User: The target is the SGNH hydrolase-type esterase domain-containing protein from Tetragenococcus koreensis.

Target sequence: MVHNFGVSNYAAQSSSDFPYETTEEYQKSLDFNPEIVIIMLGTNDTKATNWDGSEQFKEEYIELLETYQNLSSVSRIILASPPPAFIDNEVTISGSIDPGVMVNVRDTVEEVANEFDLEFVDVYEKMTGHSEYFPDGIHPDEEGSAELADIFYQQIVDEAD

Starting minibinder: QEVPRELRFLLFISPEFLDSFLEKLMSDPEFYDPDDPDASVEVTEFEDENGNPFFQIVLRRSR

Modelled complex:
């Protein structure tokens, strides 16, 4: 059952209307006491109606990141660029994901990972040229899903000290 | 470093690969042992105001 959880696909993108204690979804994520946090966000931010530049995206992404980084339960945070969007710009830009801006998301996530000294998985690069995994250009099929799962699983097991 | 008795993941990911990711974890004895009577996997899906899901996974083992 979902009640009014607040923020979009981007918890840290929360409107100023829900800045701190009123976002139920955000609060549930804090009360969970996560140990490993994996963040692959940004695809929906590239929609023309949402995108306000890389600086704005970076500020909101860092706000989300710092929320979980400040939890004493968290021992690992893995940041990932989203896959490329394999969609026709002429059909989908006017309210859909913008594949031309997706590289800006990837670059920003890599920059944040480096600045915070966090694990980074370049899903964008790993999926480049693999449109066969994304039949609608956005959502992975079974084969794409298996590949994404393997990428993150290998990251988890390979980064043990 | 040991896998703890209870490991909690918070995933802001596409839902399409969640099942495949769980299968990977559950196939690794470091995360899940099907012969362990205390082993369990719990997955909770949450939905934001725009209908976008995110997930919490709890893996338990006796150690």
């Amino acid at each position: 059952m979902v009640h009014n959880f607040g923020v979009s696909n981007y918890a840290a993108q929360s409107s100023s209307d829900f800045p701190y204690e009123t976002t139920e979804e955000y609060q549930k994520s804090l009360d969970f006491n996560p140990e490993i946090v994996i963040i692959m966000l940004g695809t929906n931010d590239t929609k023309a109606t949402n995108w306000d530049g890389s600086e704005q995206f970076k500020e909101e992404y860092i706000e989300l990141l710092e929320t979980y980084q400040n939890l004493s339960s968290v021992s690992r945070i893995i940041l990932a660029s989203p896959p490329p969007a394999f969609i026709d710009n002429e059909v989908t830009i006017s309210g859909s994901i913008d594949p031309g801006v997706m590289v800006n998301v990837r670059d920003t996530v890599e920059e944040v990972a480096n600045e915070f000294d966090l694990e980074f998985v370049d899903v964008y690069e790993k999926m480049t040229g693999h449109s066969e995994y994304f039949p609608d250009g956005i959502h992975p099929d079974e084969e794409g899903s298996a590949e994404l799962a393997d990428i993150f699983y290998q990251q988890i097991v390979d980064e043990a000290d | 470093q040991e896998v703890p008795r209870e490991l909690r993941f918070l995933l802001f990911i596409s839902p399409e690969f969640l099942d495949s990711f769980l299968e990977k974890l559950m196939s690794d004895p470091e995360f899940y042992d099907p012969d362990d009577p205390d082993a369990s996997v719990e997955v909770t899906e949450f939905e934001d105001e725009n209908g976008n899901p995110f997930f919490q996974i709890v893996l338990r083992r006796s150690r």

All structures and outcomes here are computed predictions, with no experimental check.

The first mutant is F9L+F12I+E49K. If these mutations went into the binder, would the predicted complex be more or less stable?

Reply: Binder Phe9 rests on target Ile36 and Ile156, binder Phe12 on target Ile39, Leu41 and Tyr68, and binder Glu49 has no lasting contact. The mutant complex is predicted to be less stable. The pose shifts, and while Ile12 keeps the old partners and Lys49 stays free, Leu9 only grazes the target. Lost aromatic bulk may be responsible.

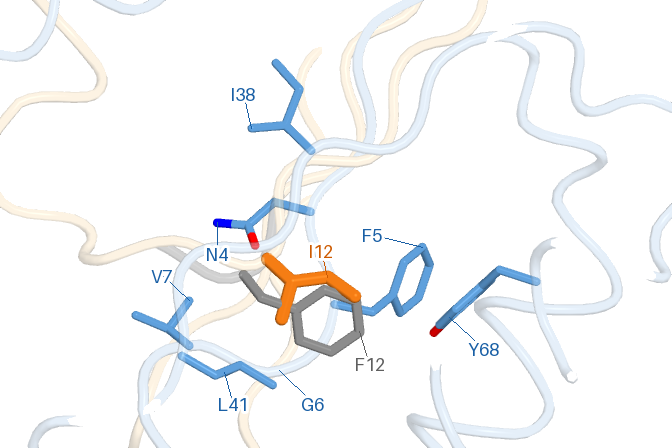
F12I, with the old side chain gray, the new one orange, and target residues including Ile38, Leu41 and Tyr68 blue. Each close-up shows one of several predicted models, with close polar atoms joined by dashes; the text goes by what most predictions agree on, which may be fewer bonds.

User: Following E6K+L7S+K24H, how does modelled binding compare with the parent sequence?

Reply: Binder Glu6 brushes target Glu35, Leu7 lies against target Glu35 and Ile36, and Lys24 forms a salt bridge with target Asp150. Predicted binding is worse. Ser7 makes little contact, and His24 keeps its packing but loses the bridge. No single mutation can be blamed.

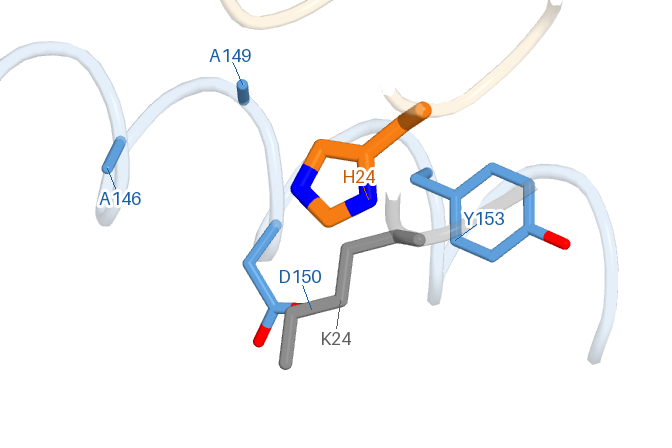
K24H beside target Ala149, Asp150 and Tyr153.

User: Is the target predicted to be bound less tightly after L7I+R8Y+I57V?

Reply: Next to Leu7, binder Arg8 hydrogen-bonds to the backbone of target Phe32, a residue that binder Ile57 grazes. Yes, the predicted hold is looser. Ile7 makes lighter contact and the pose moves. Tyr8 lies against target Phe32, Pro34 and Glu35 without arginine's hydrogen bond, a plausible cost.

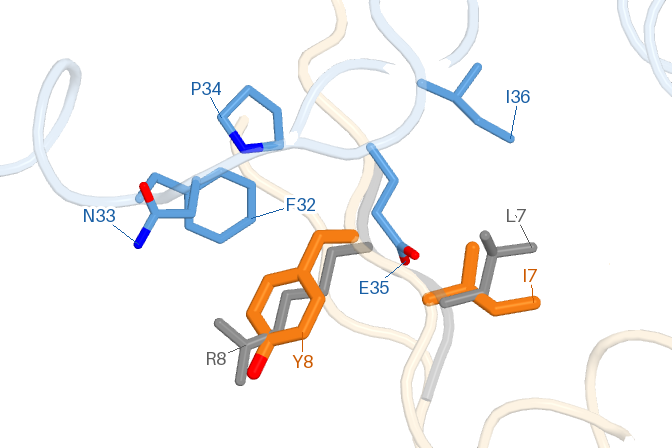
R8Y and L7I along target Phe32 to Ile36.

User: Claim: L7T+N50R is predicted to bind better than the parent sequence. Agree or disagree?

Reply: Binder Leu7 meets target Glu35 and Ile36, while Asn50, in a binder loop, has no steady partner. Agree, the mutant is predicted to bind better, and it becomes the parent sequence. Thr7 touches only lightly, but Arg50 hydrogen-bonds to the backbone of target Glu60 and pairs with target Glu63. Positive charge probably suits this acidic patch, though neither mutation is tested alone.

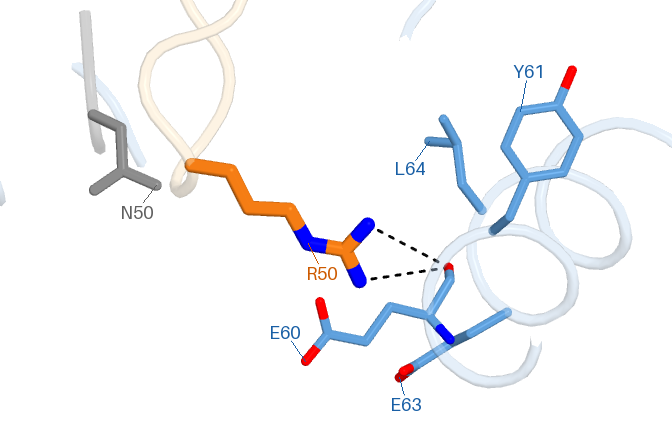
N50R near target Glu60 and Glu63, with the old binder overlaid on the new pose.

User: Is E16D+F21L+Q56L worth pursuing for binding?

Reply: Binder Glu16 contacts target His139, Pro140 and Ser145; Phe21 sits against target Ala149, Phe152, Tyr153 and Ile156; Gln56 meets target Phe32. Yes, predicted binding improves, and these mutations join the parent sequence. The pose shifts: Asp16 releases target His139, Leu21 cedes target Ile156 to binder Leu25, and binder Arg50 loses the two bonds it had gained. Leu21 may let the helices settle together, and nonpolar Leu56 may suit the target's Phe32 ring better.

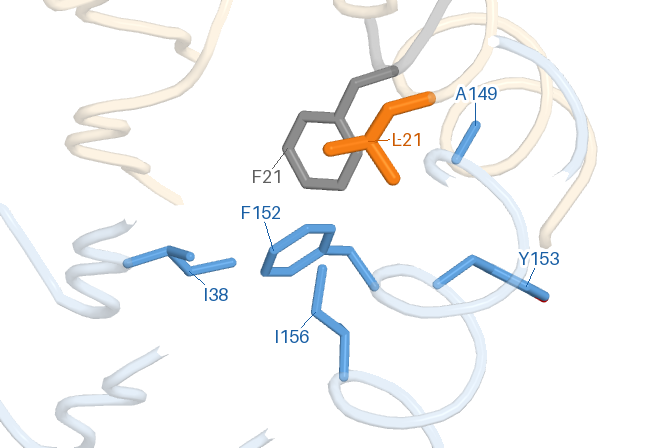
F21L facing target Ala149, Phe152, Tyr153 and Ile156.

User: Is L11N+F54R+I57V worth synthesizing if my goal is tighter predicted binding?

Reply: Binder Leu11 contacts target Ile38, Phe54 covers target Glu25 and Ser29, and Ile57 skims target Phe32. No, the mutant is predicted to bind far worse. In a shifted pose, Asn11 meets target Leu41, Arg54 and Val57 lack steady partners, and binder Arg8 loses hydrogen bonds to target Phe32 and Glu35. Replacing hydrophobic side chains with polar ones probably unsettles the binder's strands.

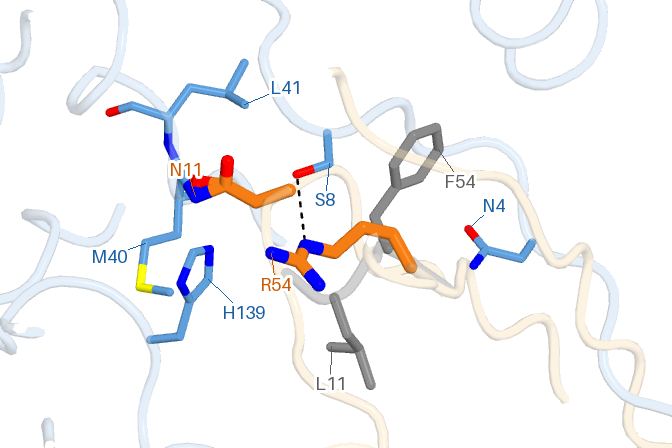
L11N and F54R with target Met40, Leu41 and His139, the old binder overlaid on the new pose.

User: Would S20F+E49G make the computed complex more or less stable?

Reply: Binder Ser20 grazes target Ser145, Ala146 and Ala149, and Glu49 grazes target Asn9. The modelled complex is about equally stable, so the parent sequence stays. Phe20 lies on target Glu142, Ser145 and Ala146, while Gly49 makes only glancing contacts. That rather polar surface may offer a phenyl ring little.

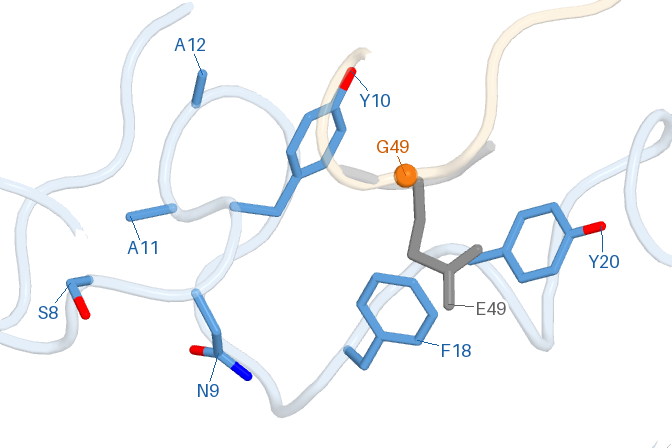
E49G near target Asn9, Tyr10, Phe18 and Tyr20.

User: How does K24F+D28N+F31Y compare with the parent sequence?

Reply: Binder Lys24 pairs with target Asp150, Asp28 hydrogen-bonds to target Tyr153, and Phe31 touches target Ile156. Predicted binding is comparable. Asn28 and Tyr31 preserve those contacts. Phe24 gives up the salt bridge but still covers target Ala149, Asp150 and Tyr153, suggesting that the bridge is dispensable.

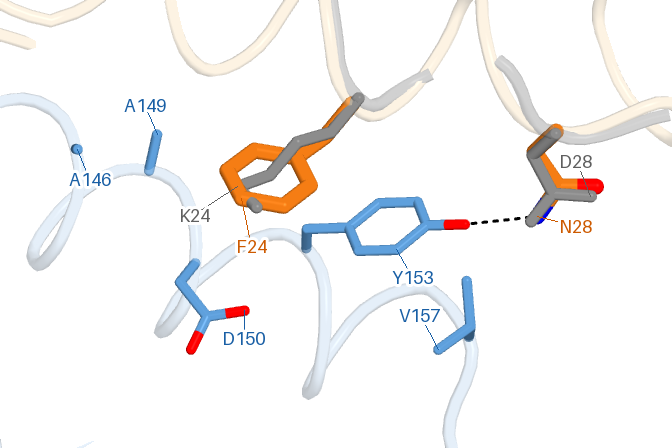
K24F and D28N beside target Asp150, Tyr153 and Val157.

User: Is S20F+K24F predicted to loosen the hold on the target?

Reply: Binder Ser20 sits lightly by target Ser145, and Lys24 reaches target Asp150. No, the hold is expected to be about equally tight. Both new rings lie along that target helix, where their packing may simply offset the missing salt bridge.

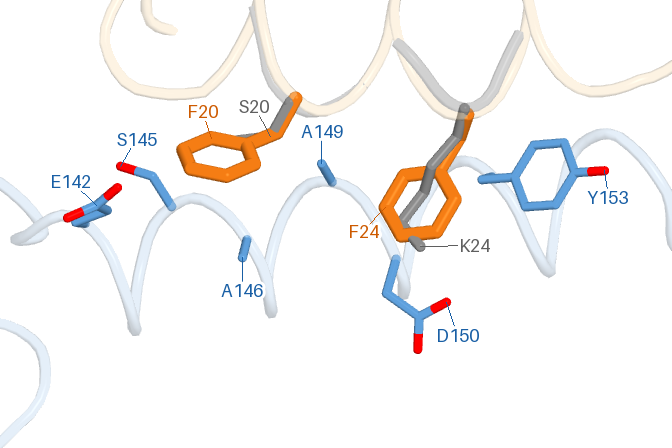
K24F and S20F with target Glu142, Ser145, Asp150 and Tyr153.

User: Claim: E47V+E49G is expected to be a better binder than the parent sequence. Agree or disagree?

Reply: Binder Glu47 and Glu49 only brush target Glu25 and Asn9, respectively. Disagree; predicted binding is about equal. Val47 skims target Ala11 and Glu25, and Gly49 skims target Ser15 and Tyr20. Both positions seem too peripheral to matter much.

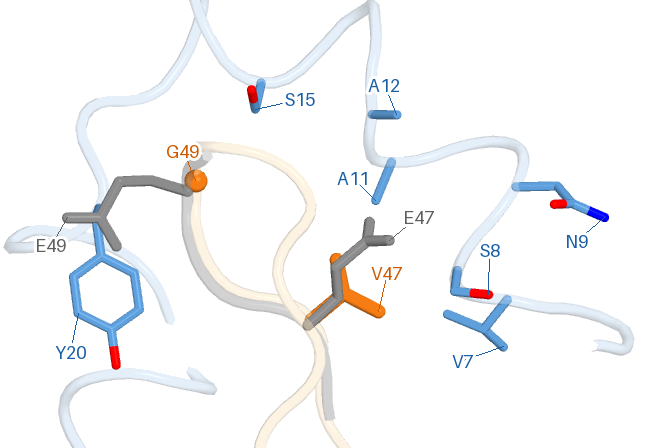
E49G and E47V near target Asn9, Ala11, Ser15 and Tyr20.

User: Is the K24F+E47V mutant worth pursuing?

Reply: It replaces the binder lysine paired with target Asp150 and the glutamate grazing target Glu25. Not for binding, which is predicted to be about unchanged. Although the pose moves, Phe24 retains lysine's packing partners, which appears sufficient, and Val47 hardly reaches target Tyr10.

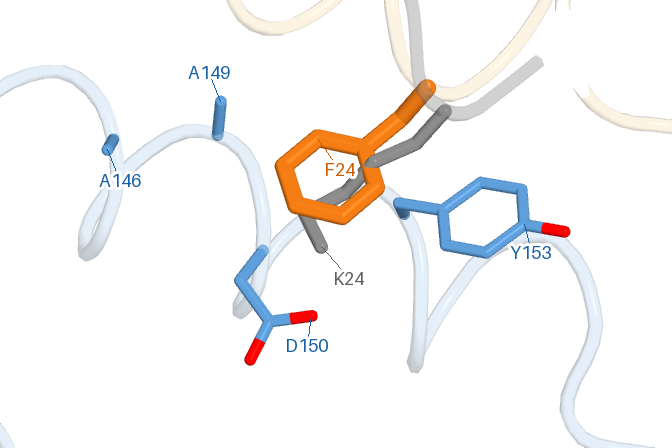
K24F against target Ala149, Asp150 and Tyr153.

User: Should I synthesize I13L+L25A if I want tighter predicted binding?

Reply: Binder Ile13 brushes target Ile38 and Met40, while Leu25 rests on target Tyr153 and Ile156. No, the mutant is predicted to bind worse. Leu13 gains target Phe152, but Ala25 scarcely reaches the target, and binder Phe9 also loses target Ile156. Alanine is probably too short to fill this hydrophobic cluster.

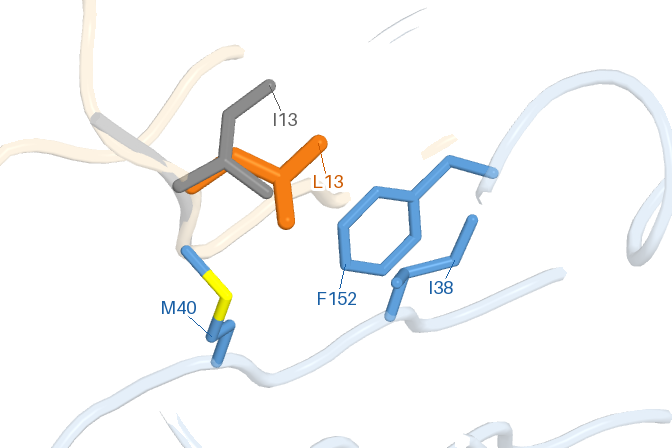
I13L among target Ile38, Met40 and Phe152.

User: With L21W+V43I, would the modelled complex be more or less stable?

Reply: Binder Leu21 fits against target Ala149, Phe152 and Tyr153, and Val43 has no regular target contact. The computed complex is less stable. Trp21 keeps the same neighbours and Ile43 adds none, but binder Phe9 and Leu25 lose target Ile156, and binder Phe17 loses target Ala149. The large indole may prop the surfaces apart, consistent with the earlier gain when this position shrinks.

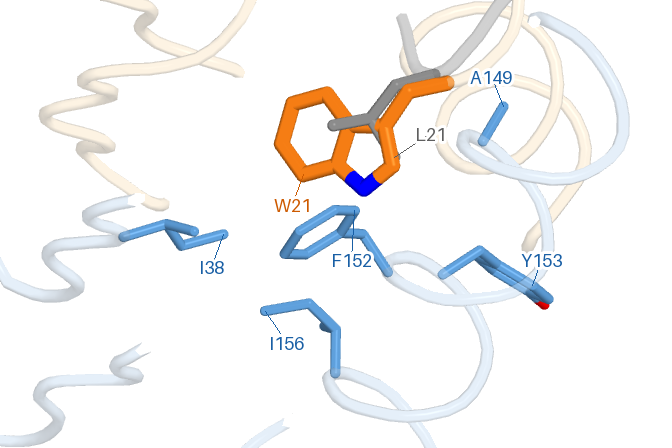
L21W facing target Ala149, Phe152, Tyr153 and Ile156.

User: Following F17V+S20F+D28N, how does the binder compare with the parent sequence?

Reply: Binder Phe17 nestles among target Met40, Ser145, Leu148, Ala149 and Phe152, with Ser20 near target Ala146 and Asp28 bonded to target Tyr153. The mutant is predicted to bind comparably. Val17 loses only target Met40, Asn28 keeps the bond, and binder Asp16 lets go of target Pro140 and Ser145. Added packing from Phe20 may compensate.

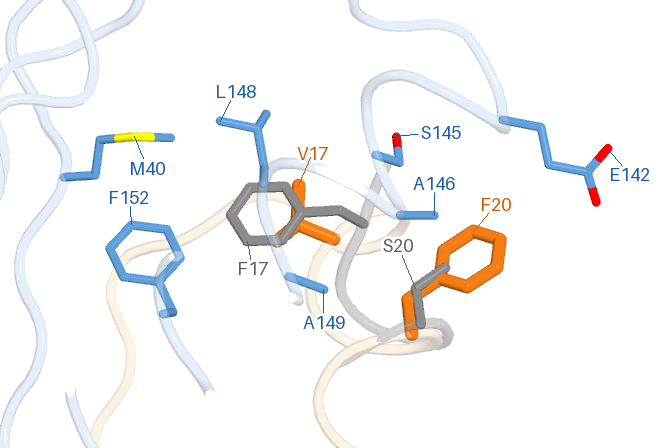
F17V and S20F with target Met40, Glu142, Ser145 and Phe152.

User: Is the target expected to be bound less tightly after R8D+T44M+F46M?

Reply: Binder Arg8 holds target Phe32, Phe46 lies on target Glu25 and Lys28, and Thr44 has no steady partner. Yes, predicted binding is far less tight. The pose shifts, Met44 stays free and Met46 loses target Lys28. Asp8 keeps its backbone pairing but loses both packing and hydrogen bonding with target Phe32, and its charge may also repel target Glu35.

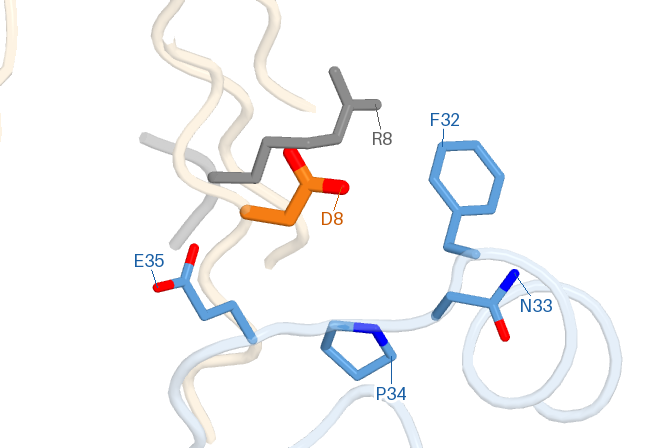
R8D beside target Phe32, Pro34 and Glu35.

User: Claim: L10M+E47F+L56F is predicted to bind better than the parent sequence. Agree or disagree?

Reply: Binder Leu10 contacts target Pro34, Val37 and Tyr68, Glu47 grazes target Glu25, and Leu56 meets target Phe32. Disagree; computed binding is about equal. Met10 adds target Ser29, Phe56 adds target Pro34, and Phe47 remains marginal. Binder Arg8 and Val58 stop packing against target Phe32, so gains and losses may cancel.

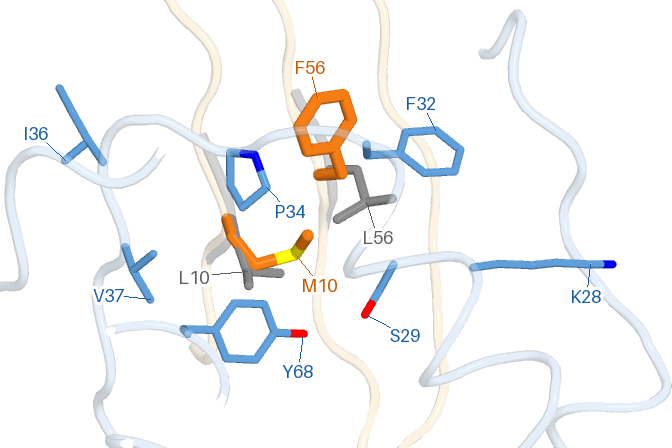
L10M and L56F near target Ser29, Phe32, Pro34 and Tyr68.

User: Which design is best overall, and what does this target want?

Reply: The best predicted binder carries L7T+E16D+F21L+N50R+Q56L: QEVPRETRFLLFISPDFLDSLLEKLMSDPEFYDPDDPDASVEVTEFEDERGNPFFLIVLRRSR

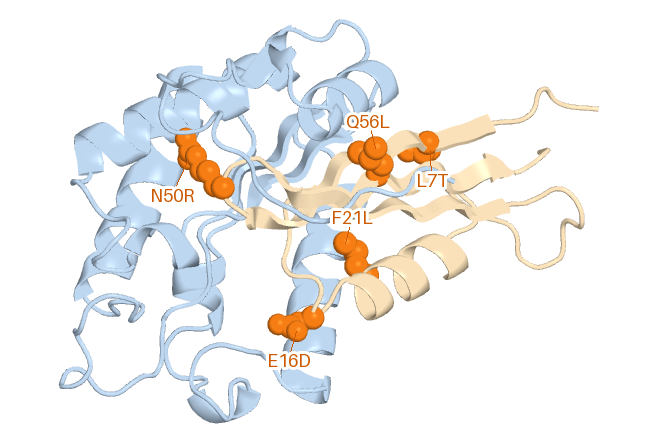
The final complex, with the target pale blue, the binder pale orange and mutated side chains as orange spheres.

The predictions favor a binder strand, residues 8 to 12, whose backbone pairs with target Glu35 to Met40. It does best with Arg8 bonding to the backbone of target Phe32, followed by the binder's hydrophobic Phe9, Leu10, Leu11 and Phe12. Against the target helix bearing Phe152, Tyr153 and Ile156, they favor a nonpolar binder residue at 17 and leucines at 21 and 25. Binder Phe54 and a hydrophobic residue at 56 cover target Glu25 to Phe32, while binder Arg50 forms a salt bridge with target Glu60.

Binder positions 20, 28, 47 and 49 look tolerant, and 24 accepts phenylalanine. Since the mutations come in groups, the warnings are inferences: avoid replacing Arg8, especially with an acid, putting polar residues at 11 and 54, shrinking 9 or 25, or crowding 21 with tryptophan.